Side-chain requirements for an antibody Fv against CcdB

This site on the toxin CcdB, from Enterobacteriaceae, presents two kinds of chemistry side by side. Strands and helices supply nonpolar side chains, while the neighbouring loops carry lysines, asparagines and exposed backbone. An antibody has to cover the greasy surface without burying polar groups that find no partner. The structures and all effects on binding described here are computed, so they are plausible estimates and not measurements.

The target sequence is: MQFHIYRNGSKNKNYPYLVDVQSNLVDLLTTRVVIPLVHASYVQAKLAERICPIIEIEGESFILMTHEMASVDAAILREEVGSALPWRAEIKGAIDFLFDGF

The starting Fv is: VH: QVQLQQSGPRLVRPSQTLSLTCAISGDSITSGLISWSWIRQSPSRGLEWLGRTYYNLFWKNDYAVSVKSRITVNPDTSRNQFTLQLNSVTPEDTALYYCARGEHELFGAITYFDYWGQGTLVTVSS VL: QSALTQPASVSGSPGQSITISCTGTSSDIGFNDFVSWYQQHPDKAPKVLLYEVSERASGVSSRFSGSKSGNTASLTISGLQAEDQADYHCSSSVIFIGLVFGGGTKLTVL

A model of the two together, with the target as the first chain:
Amino acid sequence: MQFHIYRNGSKNKNYPYLVDVQSNLVDLLTTRVVIPLVHASYVQAKLAERICPIIEIEGESFILMTHEMASVDAAILREEVGSALPWRAEIKGAIDFLFDGF
Amino acid sequence: QVQLQQSGPRLVRPSQTLSLTCAISGDSITSGLISWSWIRQSPSRGLEWLGRTYYNLFWKNDYAVSVKSRITVNPDTSRNQFTLQLNSVTPEDTALYYCARGEHELFGAITYFDYWGQGTLVTVSS
Amino acid sequence: QSALTQPASVSGSPGQSITISCTGTSSDIGFNDFVSWYQQHPDKAPKVLLYEVSERASGVSSRFSGSKSGNTASLTISGLQAEDQADYHCSSSVIFIGLVFGGGTKLTVL
């Protein structure tokens, strides 16, 4: 579901969580478009804040790695752990910046 | 059967651009969870991963910090091949260059390289 | 770009077991299980033996096994044979993107 946060079911431990960014009106039976989250403690201060906004999950800060956006099998989206709705504007702004540059 | 066939010049002058091509048969350059890498080997540095290209939603590139300012890896979907361009070469870029197919996990973590090109020994010399 | 540490050479006799170490950091071997081992004979491209620390690639003998503890991965070759004489390389993913190799180990079978 769009702007819901899920545990990553893949083996890639770099990204414990995924944000679903695909519209709920777009029903693809097998895939979702997602953006991965990385714990802020693993990131050097070289990332552009506008394209990589910070999201909070249970009091810990995560960085939205917008340039790592991918289409994934829906089965990779494990248990829901929260909502990214409070950051909807920042997430949409990052996506717009990735594709349009402003 | 996946095969990677390399081509390109073996001698390049200092300050020029090293260009190599890797043609893919038995697989598609847009295959999911697959990345297309360049790796070089020299006596002084051993094996050195240089960079890659791969496709998911759009083309993505990753480059080793040591060459990031000078390297470009480009896909060519119409010919099912990918290229290496390494600018401003010096004698330290003399090495045996391989292209390689790598499996990766979602979001790009390369797990291993299962198919390698034949290798191209490139000498950078006046 | 950090390199993984391997011994420069190891040797063993036919029938023996040998172990090659590969030491990295908490940002590579210590973080993910994306450790691979390659065998390279002279004038040949590397060939993958193991991936994900301990998974054997297709067609690879069960004489090759792998493990890791902390920041150190190990390749063990049991029942050493003359054809095992080669260079051995470890690799690991780095915490985000890219990959690092070890310096390589020359195995001599005496």
């Amino acid at each position: 579901m769009q702007f819901h946060i899920y545990r990553n079911g893949s083996k890639n431990k770099n990204y414990p969580y995924l944000v679903d960014v695909q519209s709920n009106l777009v029903d693809l039976l097998t895939t979702r478009v997602v953006i991965p989250l990385v714990h802020a403690s693993y990131v050097q201060a070289k990332l552009a804040e506008r394209i990589c906004p910070i999201i909070e999950i249970e009091g810990e800060s995560f960085i939205l790695m917008t340039h790592e956006m991918a289409s994934v099998d829906a089965a990779i989206l494990r248990e829901e752990v929260g909502s990214a709705l409070p950051w909807r504007a920042e997430i949409k702004g990052a996506i717009d910046f990735l594709f349009d540059g402003f | 059967q996946v095969q990677l066939q390399q081509s390109g010049p073996r001698l390049v002058r200092p300050s020029q651009t090293l260009s190599l091509t890797c043609a893919i048969s038995g697989d598609s350059i847009t295959s999911g969870l697959i990345s297309w890498s360049w790796i070089r080997q020299s006596p002084s540095r051993g094996l050195e991963w240089l960079g890659r290209t791969y496709y998911n939603l759009f083309w993505k590139n990753d480059y080793a910090v040591s060459v990031k300012s000078r390297i470009t890896v480009n896909p060519d979907t119409s010919r099912n091949q990918f290229t290496l361009q390494l600018n401003s070469v010096t004698p330290e870029d003399t090495a045996l260059y391989y292209c390689a197919r790598g499996e990766h996990e979602l979001f790009g973590a390369i797990t291993y390289f299962d198919y390698w090109g034949q290798g191209t020994l490139v000498t950078v010399s006046s | 770009q950090s390199a993984l540490t391997q011994p420069a050479s190891v040797s063993g006799s036919p029938g023996q077991s040998i172990t090659i170490s590969c030491t990295g950091t908490s940002s590579d071997i210590g973080f993910n299980d994306f450790v691979s081992w390659y065998q390279q004979h002279p004038d040949k491209a590397p060939k993958v033996l193991l991936y994900e620390v301990s998974e054997r690639a297709s067609g690879v003998s069960s004489r090759f096994s792998g493990s890791k503890s902390g920041n150190t991965a190990s390749l063990t070759i049991s029942g050493l044979q003359a054809e095992d004489q080669a260079d051995y390389h470890c690799s690991s993913s780095v915490i985000f993107i890219g990959l690092v190799f070890g310096g390589g180990t020359k195995l001599t079978v005496l």

Numbering runs sequentially along each chain and follows no antibody scheme. Antibody residues are marked heavy or light, and all others belong to CcdB. Each mutant is made from the best design so far and compared with it.

Heavy N56Y + F58V + L106I ranks far lower than the start. Originally, heavy N56 lies against A70 and hydrogen-bonds to the S71 backbone, heavy F58 meets F99, and heavy L106 contacts S10, V72 and I76 while its backbone bonds to N12. The mutant cannot be placed reliably on the target, so its contacts are unknown and no single swap can be blamed.

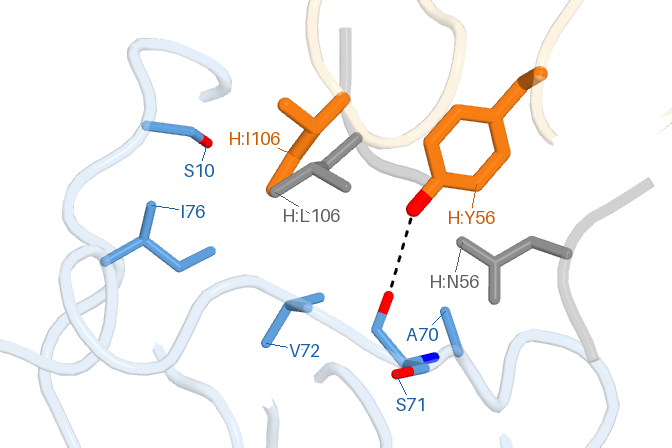
Heavy L106I and N56Y near target S10, A70, S71, V72 and I76, with old side chains gray, new ones orange and target residues blue. Throughout, dashed lines are the polar contacts of just the one model drawn; some don't hold up in repeat predictions, and the text doesn't count them.

Heavy L106F + light N32Y is expected to hurt greatly. In the start, light N32 hydrogen-bonds to N14 and the K13 backbone. A tyrosine may be unable to copy that small amide's geometry, and a ring at heavy 106 may crowd V72 and I76, but the predicted complex is too uncertain to confirm either idea.

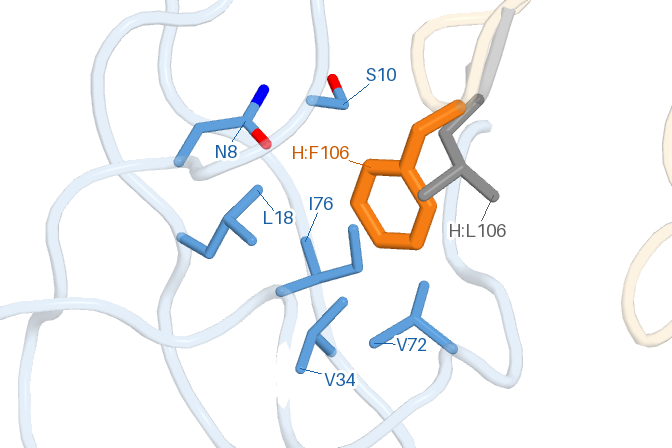
Heavy L106F laid onto the earlier pose, among target S10, L18, V34, V72 and I76.

With heavy E105R + L106V, the modelled interaction gets much weaker. Heavy E105 had rested against K11 and N12 and bonded to the K11 backbone. No dependable arrangement emerges for the mutant. Reversing a charge beside a lysine-rich loop is a plausible cost, as is the shorter reach of valine.

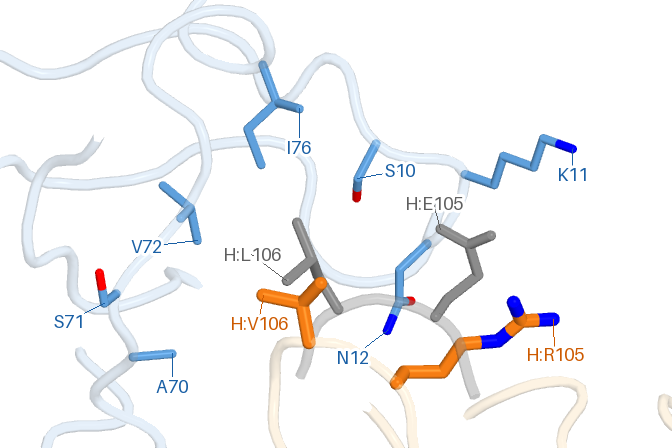
Heavy L106V and E105R with target S10, K11, N12, V72 and I76.

Heavy F58Y + L106V + F107H ranks far lower. Heavy F107, in CDR-H3, normally sits in a largely nonpolar pocket formed by Y15, L18, V34, P36, A70 and V72. The smaller, more polar histidine probably suits it poorly, although two other swaps come with it and the mutant's position is unresolved.

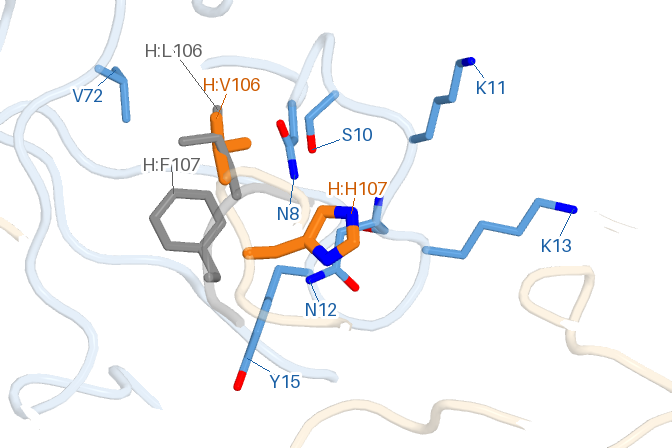
Heavy F107H and L106V laid onto the earlier pose, near target N8, S10, N12, Y15 and V72.

For heavy F107S + light D33W, the prediction is a much weaker interaction. Serine removes the ring from that pocket, and tryptophan removes the charge with which light D33 forms a salt bridge to K13. Either loss could matter, and there is no trustworthy structure to separate them.

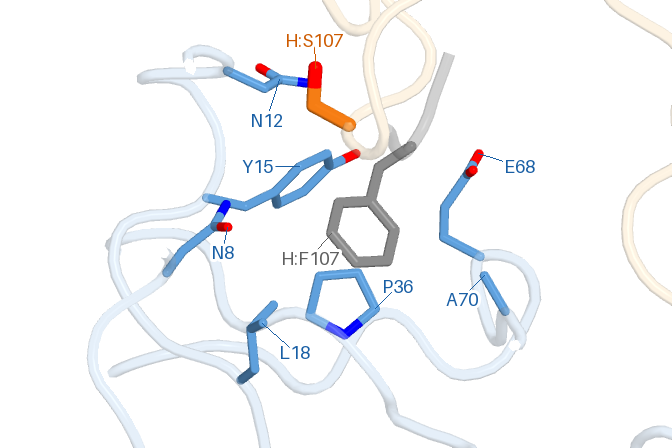
Heavy F107S laid onto the earlier pose, with target Y15, L18, P36 and A70.

Heavy N56L + heavy K60Y + light F96L ranks lower. Heavy L56 gives up the A70 contact and S71 hydrogen bond and only grazes M69, while its neighbour heavy L57 leaves A70 and S71. Heavy Y60 bonds to the backbone of H67 in place of M69. Light L96 keeps V38 and V43 and adds Y15 and a backbone bond to N14, which suggests that the cost lies in CDR-H2.

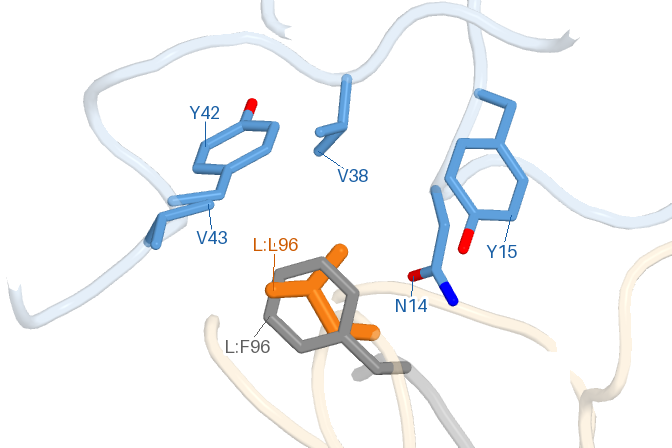
Light F96L beside target N14, Y15, V38, Y42 and V43.

Heavy G32R + light F31G is expected to help, and both swaps are carried forward. Neither residue at heavy 32 holds a steady target contact here, and light G31 merely brushes K13 and N14, where the phenylalanine covered both along with Y42. Elsewhere, heavy E105 and light N32 gain hydrogen bonds to N12 and heavy F107 reaches I76, while heavy N56 and L57 lose their hold on S71. The loops may be resettling, but the swapped residues' own contacts do not explain the gain.

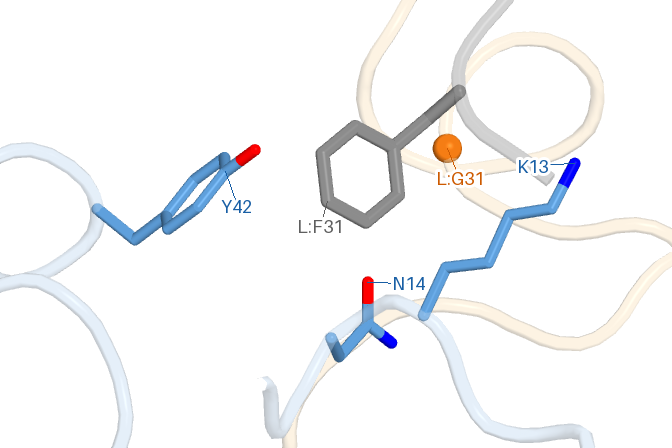
Light F31G next to target K13, N14 and Y42.

Heavy L106P strengthens the modelled interaction and joins the best design so far. Proline keeps the contact with V72 and drops the one with I76. In CDR-H2, heavy N56 regains its S71 backbone bond and heavy L57 picks up V33 and S71. Since proline restricts the backbone, it may hold CDR-H3 in a shape that seats the rest of the interface better.

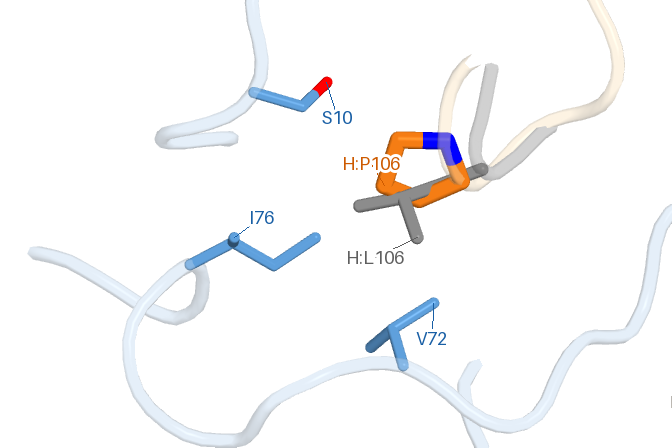
Heavy L106P with target S10, V72 and I76.

Heavy F58S + light G31R + light I95V is expected to hurt. Heavy F58 by now leans on both L98 and F99, and serine reaches neither. Light R31 gains Y42, and light V95 retains the contact with N14. Uncovering the nonpolar helical patch seems the likeliest cause, though light N32 also loses its bond to N12.

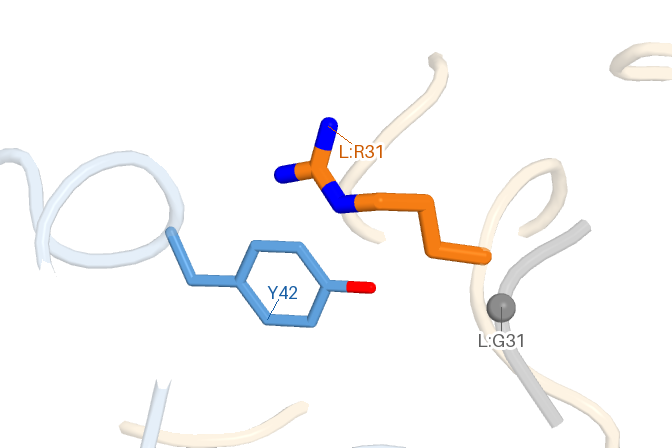
Light G31R beside target Y42.

Heavy Y54L leaves the ranking about the same and is not kept. The tyrosine only skims E68, and leucine has no lasting contact with the target, consistent with a position at the margin of the interface.

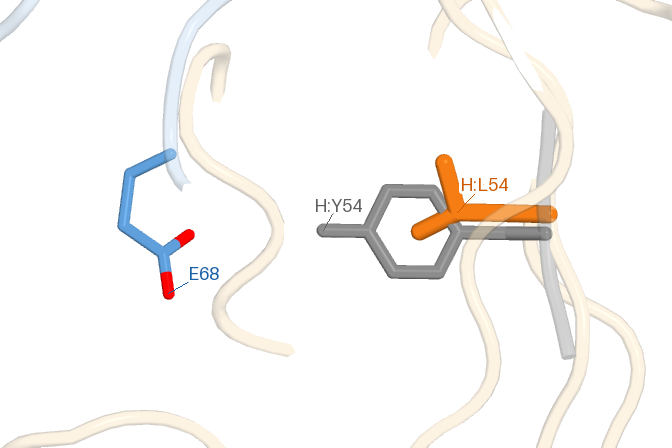
Heavy Y54L near target E68.

The modelled interaction of heavy N56F + heavy K60R + light I95Q is far weaker. Heavy F56 spreads over M69, A70 and S71 without the asparagine's hydrogen bond, and heavy L57 loses V33, M69 and A70. The ring appears to take its neighbour's place. Heavy R60 keeps the M69 backbone bond and adds one to H67, and light Q95 still meets N14, so suspicion falls mainly on heavy 56, without proof.

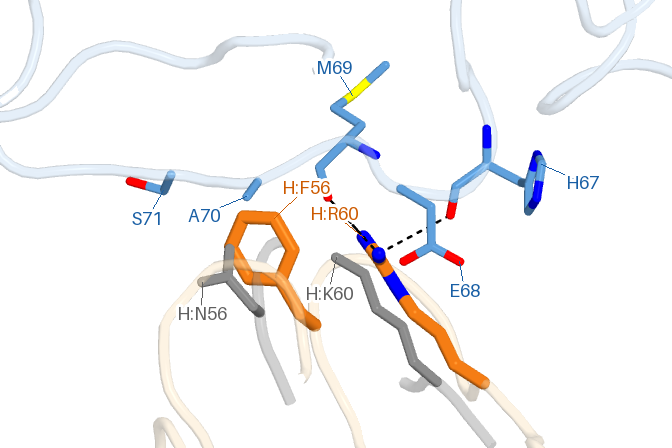
Heavy N56F and K60R along target H67, E68, M69, A70 and S71.

Heavy F107Y ranks lower. The ring stays in the pocket and adds hydrogen bonds to the E68 and A70 backbone, while its own backbone bonds to N8 and S10. However, it loses I76, and heavy E105 comes away from N12. Fitting and desolvating the hydroxyl presumably costs more than the new bonds return, a reminder that extra hydrogen bonds need not improve a design.

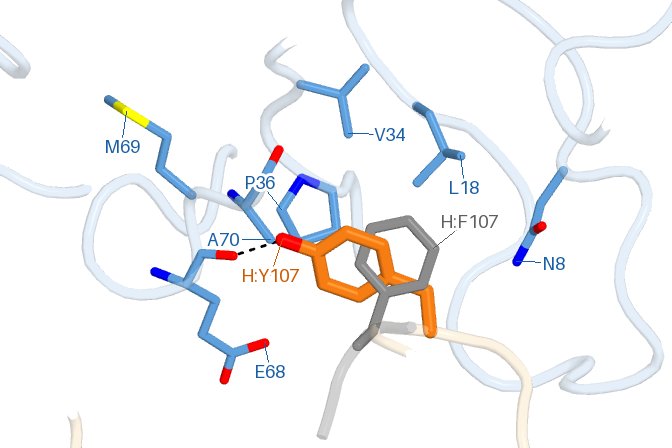
Heavy F107Y among target N8, L18, V34, P36, E68 and A70.

Heavy L57I makes no appreciable difference to the prediction, so leucine stays. Both isomers lie against V33, M69, A70 and S71. This patch seems to accept an aliphatic side chain of that size with either branching pattern.

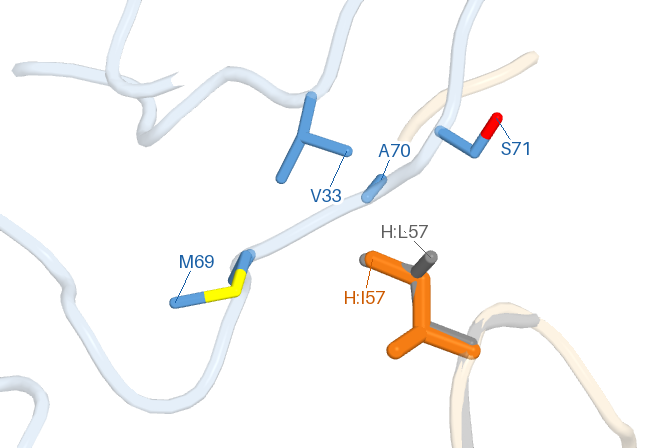
Heavy L57I against target V33, M69, A70 and S71.

Light G31E + F34G is expected to hurt severely. Light F34 had covered K11 and N12, and neither new residue keeps a steady contact. The hydrogen bonds from heavy E105 and light N32 to N12 disappear, as does the one from light N32 to the K13 backbone. The ring may support this polar network, although the added glutamate could share the blame.

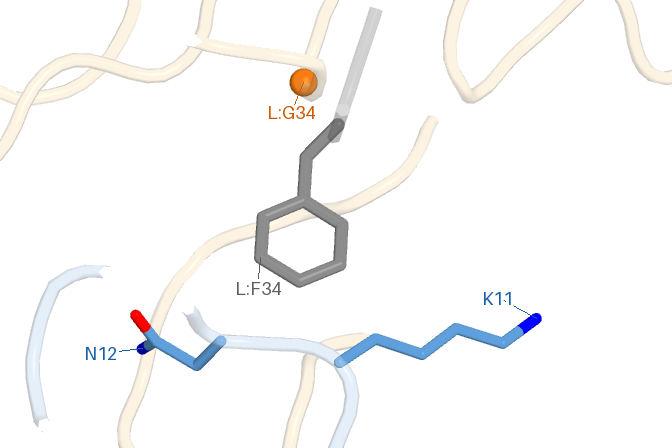
Light F34G beside target K11 and N12.

Heavy F107N ranks far lower. The phenylalanine had been surrounded by Y15, L18, V34, P36, V72 and I76, and with asparagine no convincing complex is predicted. Here the swap stands alone, so the effect belongs to this position. A small amide probably leaves the pocket underfilled and is costly to bury.

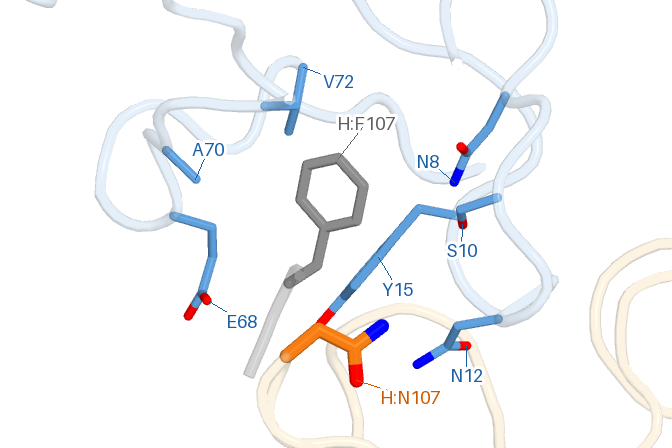
Heavy F107N with target N8, S10, N12, Y15, E68, A70 and V72.

With heavy F58L + E105R + F107L, predicted binding falls sharply. Two rings become smaller aliphatic groups, and arginine replaces the glutamate that bonded to N12. Hydrophobicity alone may be insufficient at the aromatic positions, but the charge reversal confounds that reading, and the new contacts cannot be assigned.

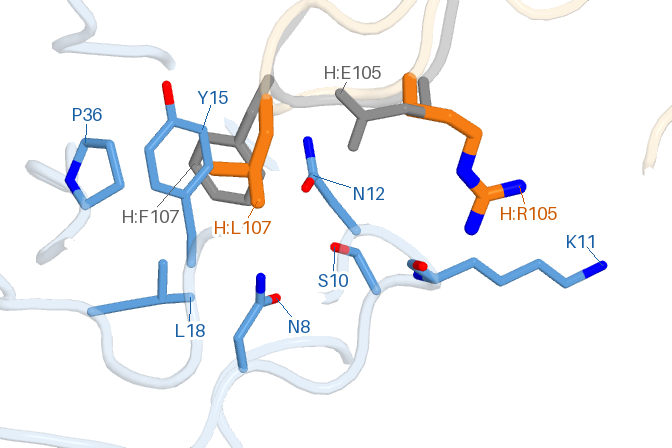
Heavy F107L and E105R laid onto the earlier pose, near target K11, N12, Y15, L18 and P36.

Heavy K60Y + F107Y makes the modelled interaction much weaker. It removes the lysine that bonded to the M69 backbone, and the Fv no longer has a well-defined placement. Because heavy F107Y alone costs less in the same background, heavy K60Y appears to add harm, at least in this pairing.

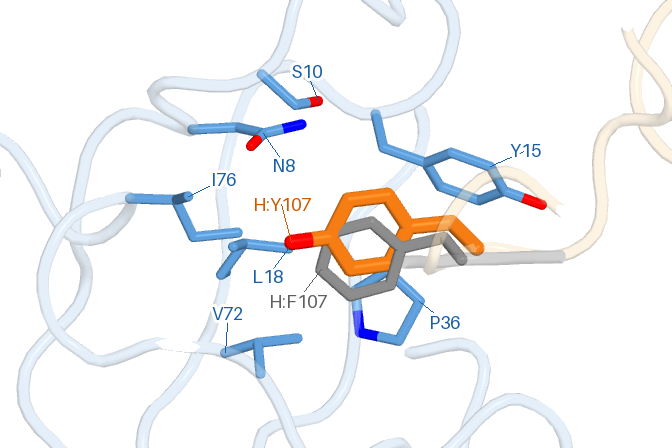
Heavy F107Y among target Y15, L18, P36, V72 and I76.

Heavy L33Y + light G31F + light I95F ranks higher, and all three swaps are kept. Heavy Y33 hydrogen-bonds to the D73 backbone, where leucine had no steady contact. Light F31 once more covers K13, N14 and Y42, and light F95 extends beyond N14 to Y15 and V38. Heavy P106 also gains I76, though light N32 loses its bond to N12. The larger rings plausibly reach surface that was left open, but their separate shares are unknown.

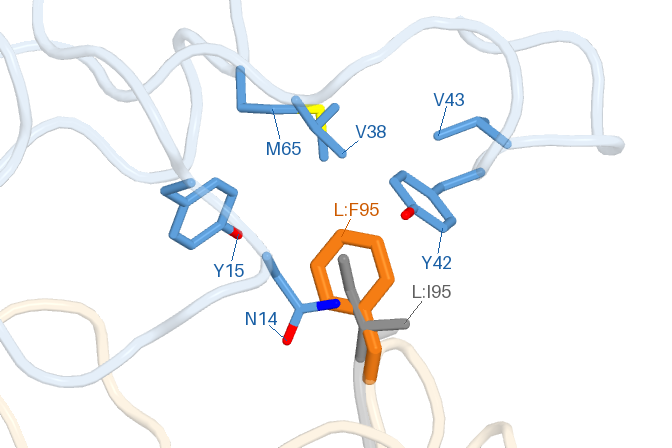
Light I95F with target N14, Y15, V38, Y42, V43 and M65.

This mutant is the best design overall, ranking far above the start with a confidently predicted interface. Its net changes are heavy G32R + heavy L33Y + heavy L106P + light I95F, since light 31 has returned to phenylalanine. In this complex, heavy R32 hydrogen-bonds to the S71 backbone.

The final Fv is: VH: QVQLQQSGPRLVRPSQTLSLTCAISGDSITSRYISWSWIRQSPSRGLEWLGRTYYNLFWKNDYAVSVKSRITVNPDTSRNQFTLQLNSVTPEDTALYYCARGEHEPFGAITYFDYWGQGTLVTVSS VL: QSALTQPASVSGSPGQSITISCTGTSSDIGFNDFVSWYQQHPDKAPKVLLYEVSERASGVSSRFSGSKSGNTASLTISGLQAEDQADYHCSSSVFFIGLVFGGGTKLTVL

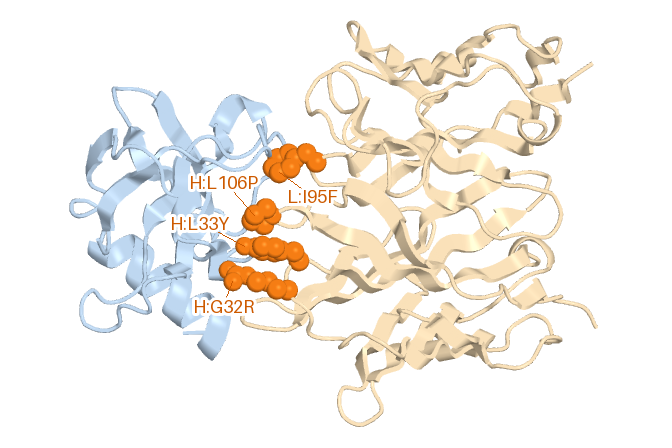
The whole final complex, with CcdB pale blue, the Fv pale orange and side chains that differ from the start as orange spheres.

The predictions favor a binder anchored by phenylalanine at heavy 107, in the pocket lined by Y15, L18, V34, P36, A70, V72 and I76, with proline beside it at heavy 106. Both preferences rest on single swaps. Along the stretch from M69 to D73, they favor leucine or isoleucine at heavy 57, surrounded by side chains that can hydrogen-bond to the target backbone: heavy N56, K60, R32 and Y33. Heavy F58 covers L98 and F99, while heavy 54 accepts tyrosine or leucine.

At the loop from K11 to N14, the favored design offers acids and an amide, namely heavy E105 and light D33, E52 and N32, with light F34 and F31 lying against the loop. Light F95 and F96 continue the aromatic cover across Y15, V38, V43 and M65. Support for these residues, as for heavy F58 and the backbone partners, comes from contacts and combined swaps and is less certain. The predictions argue most directly against a small polar residue or an added hydroxyl at heavy 107. More tentatively, they discourage bulky nonpolar groups at heavy 56, tyrosine at heavy 60, positive charge at heavy 105, and removing the rings at heavy 58 or light 34.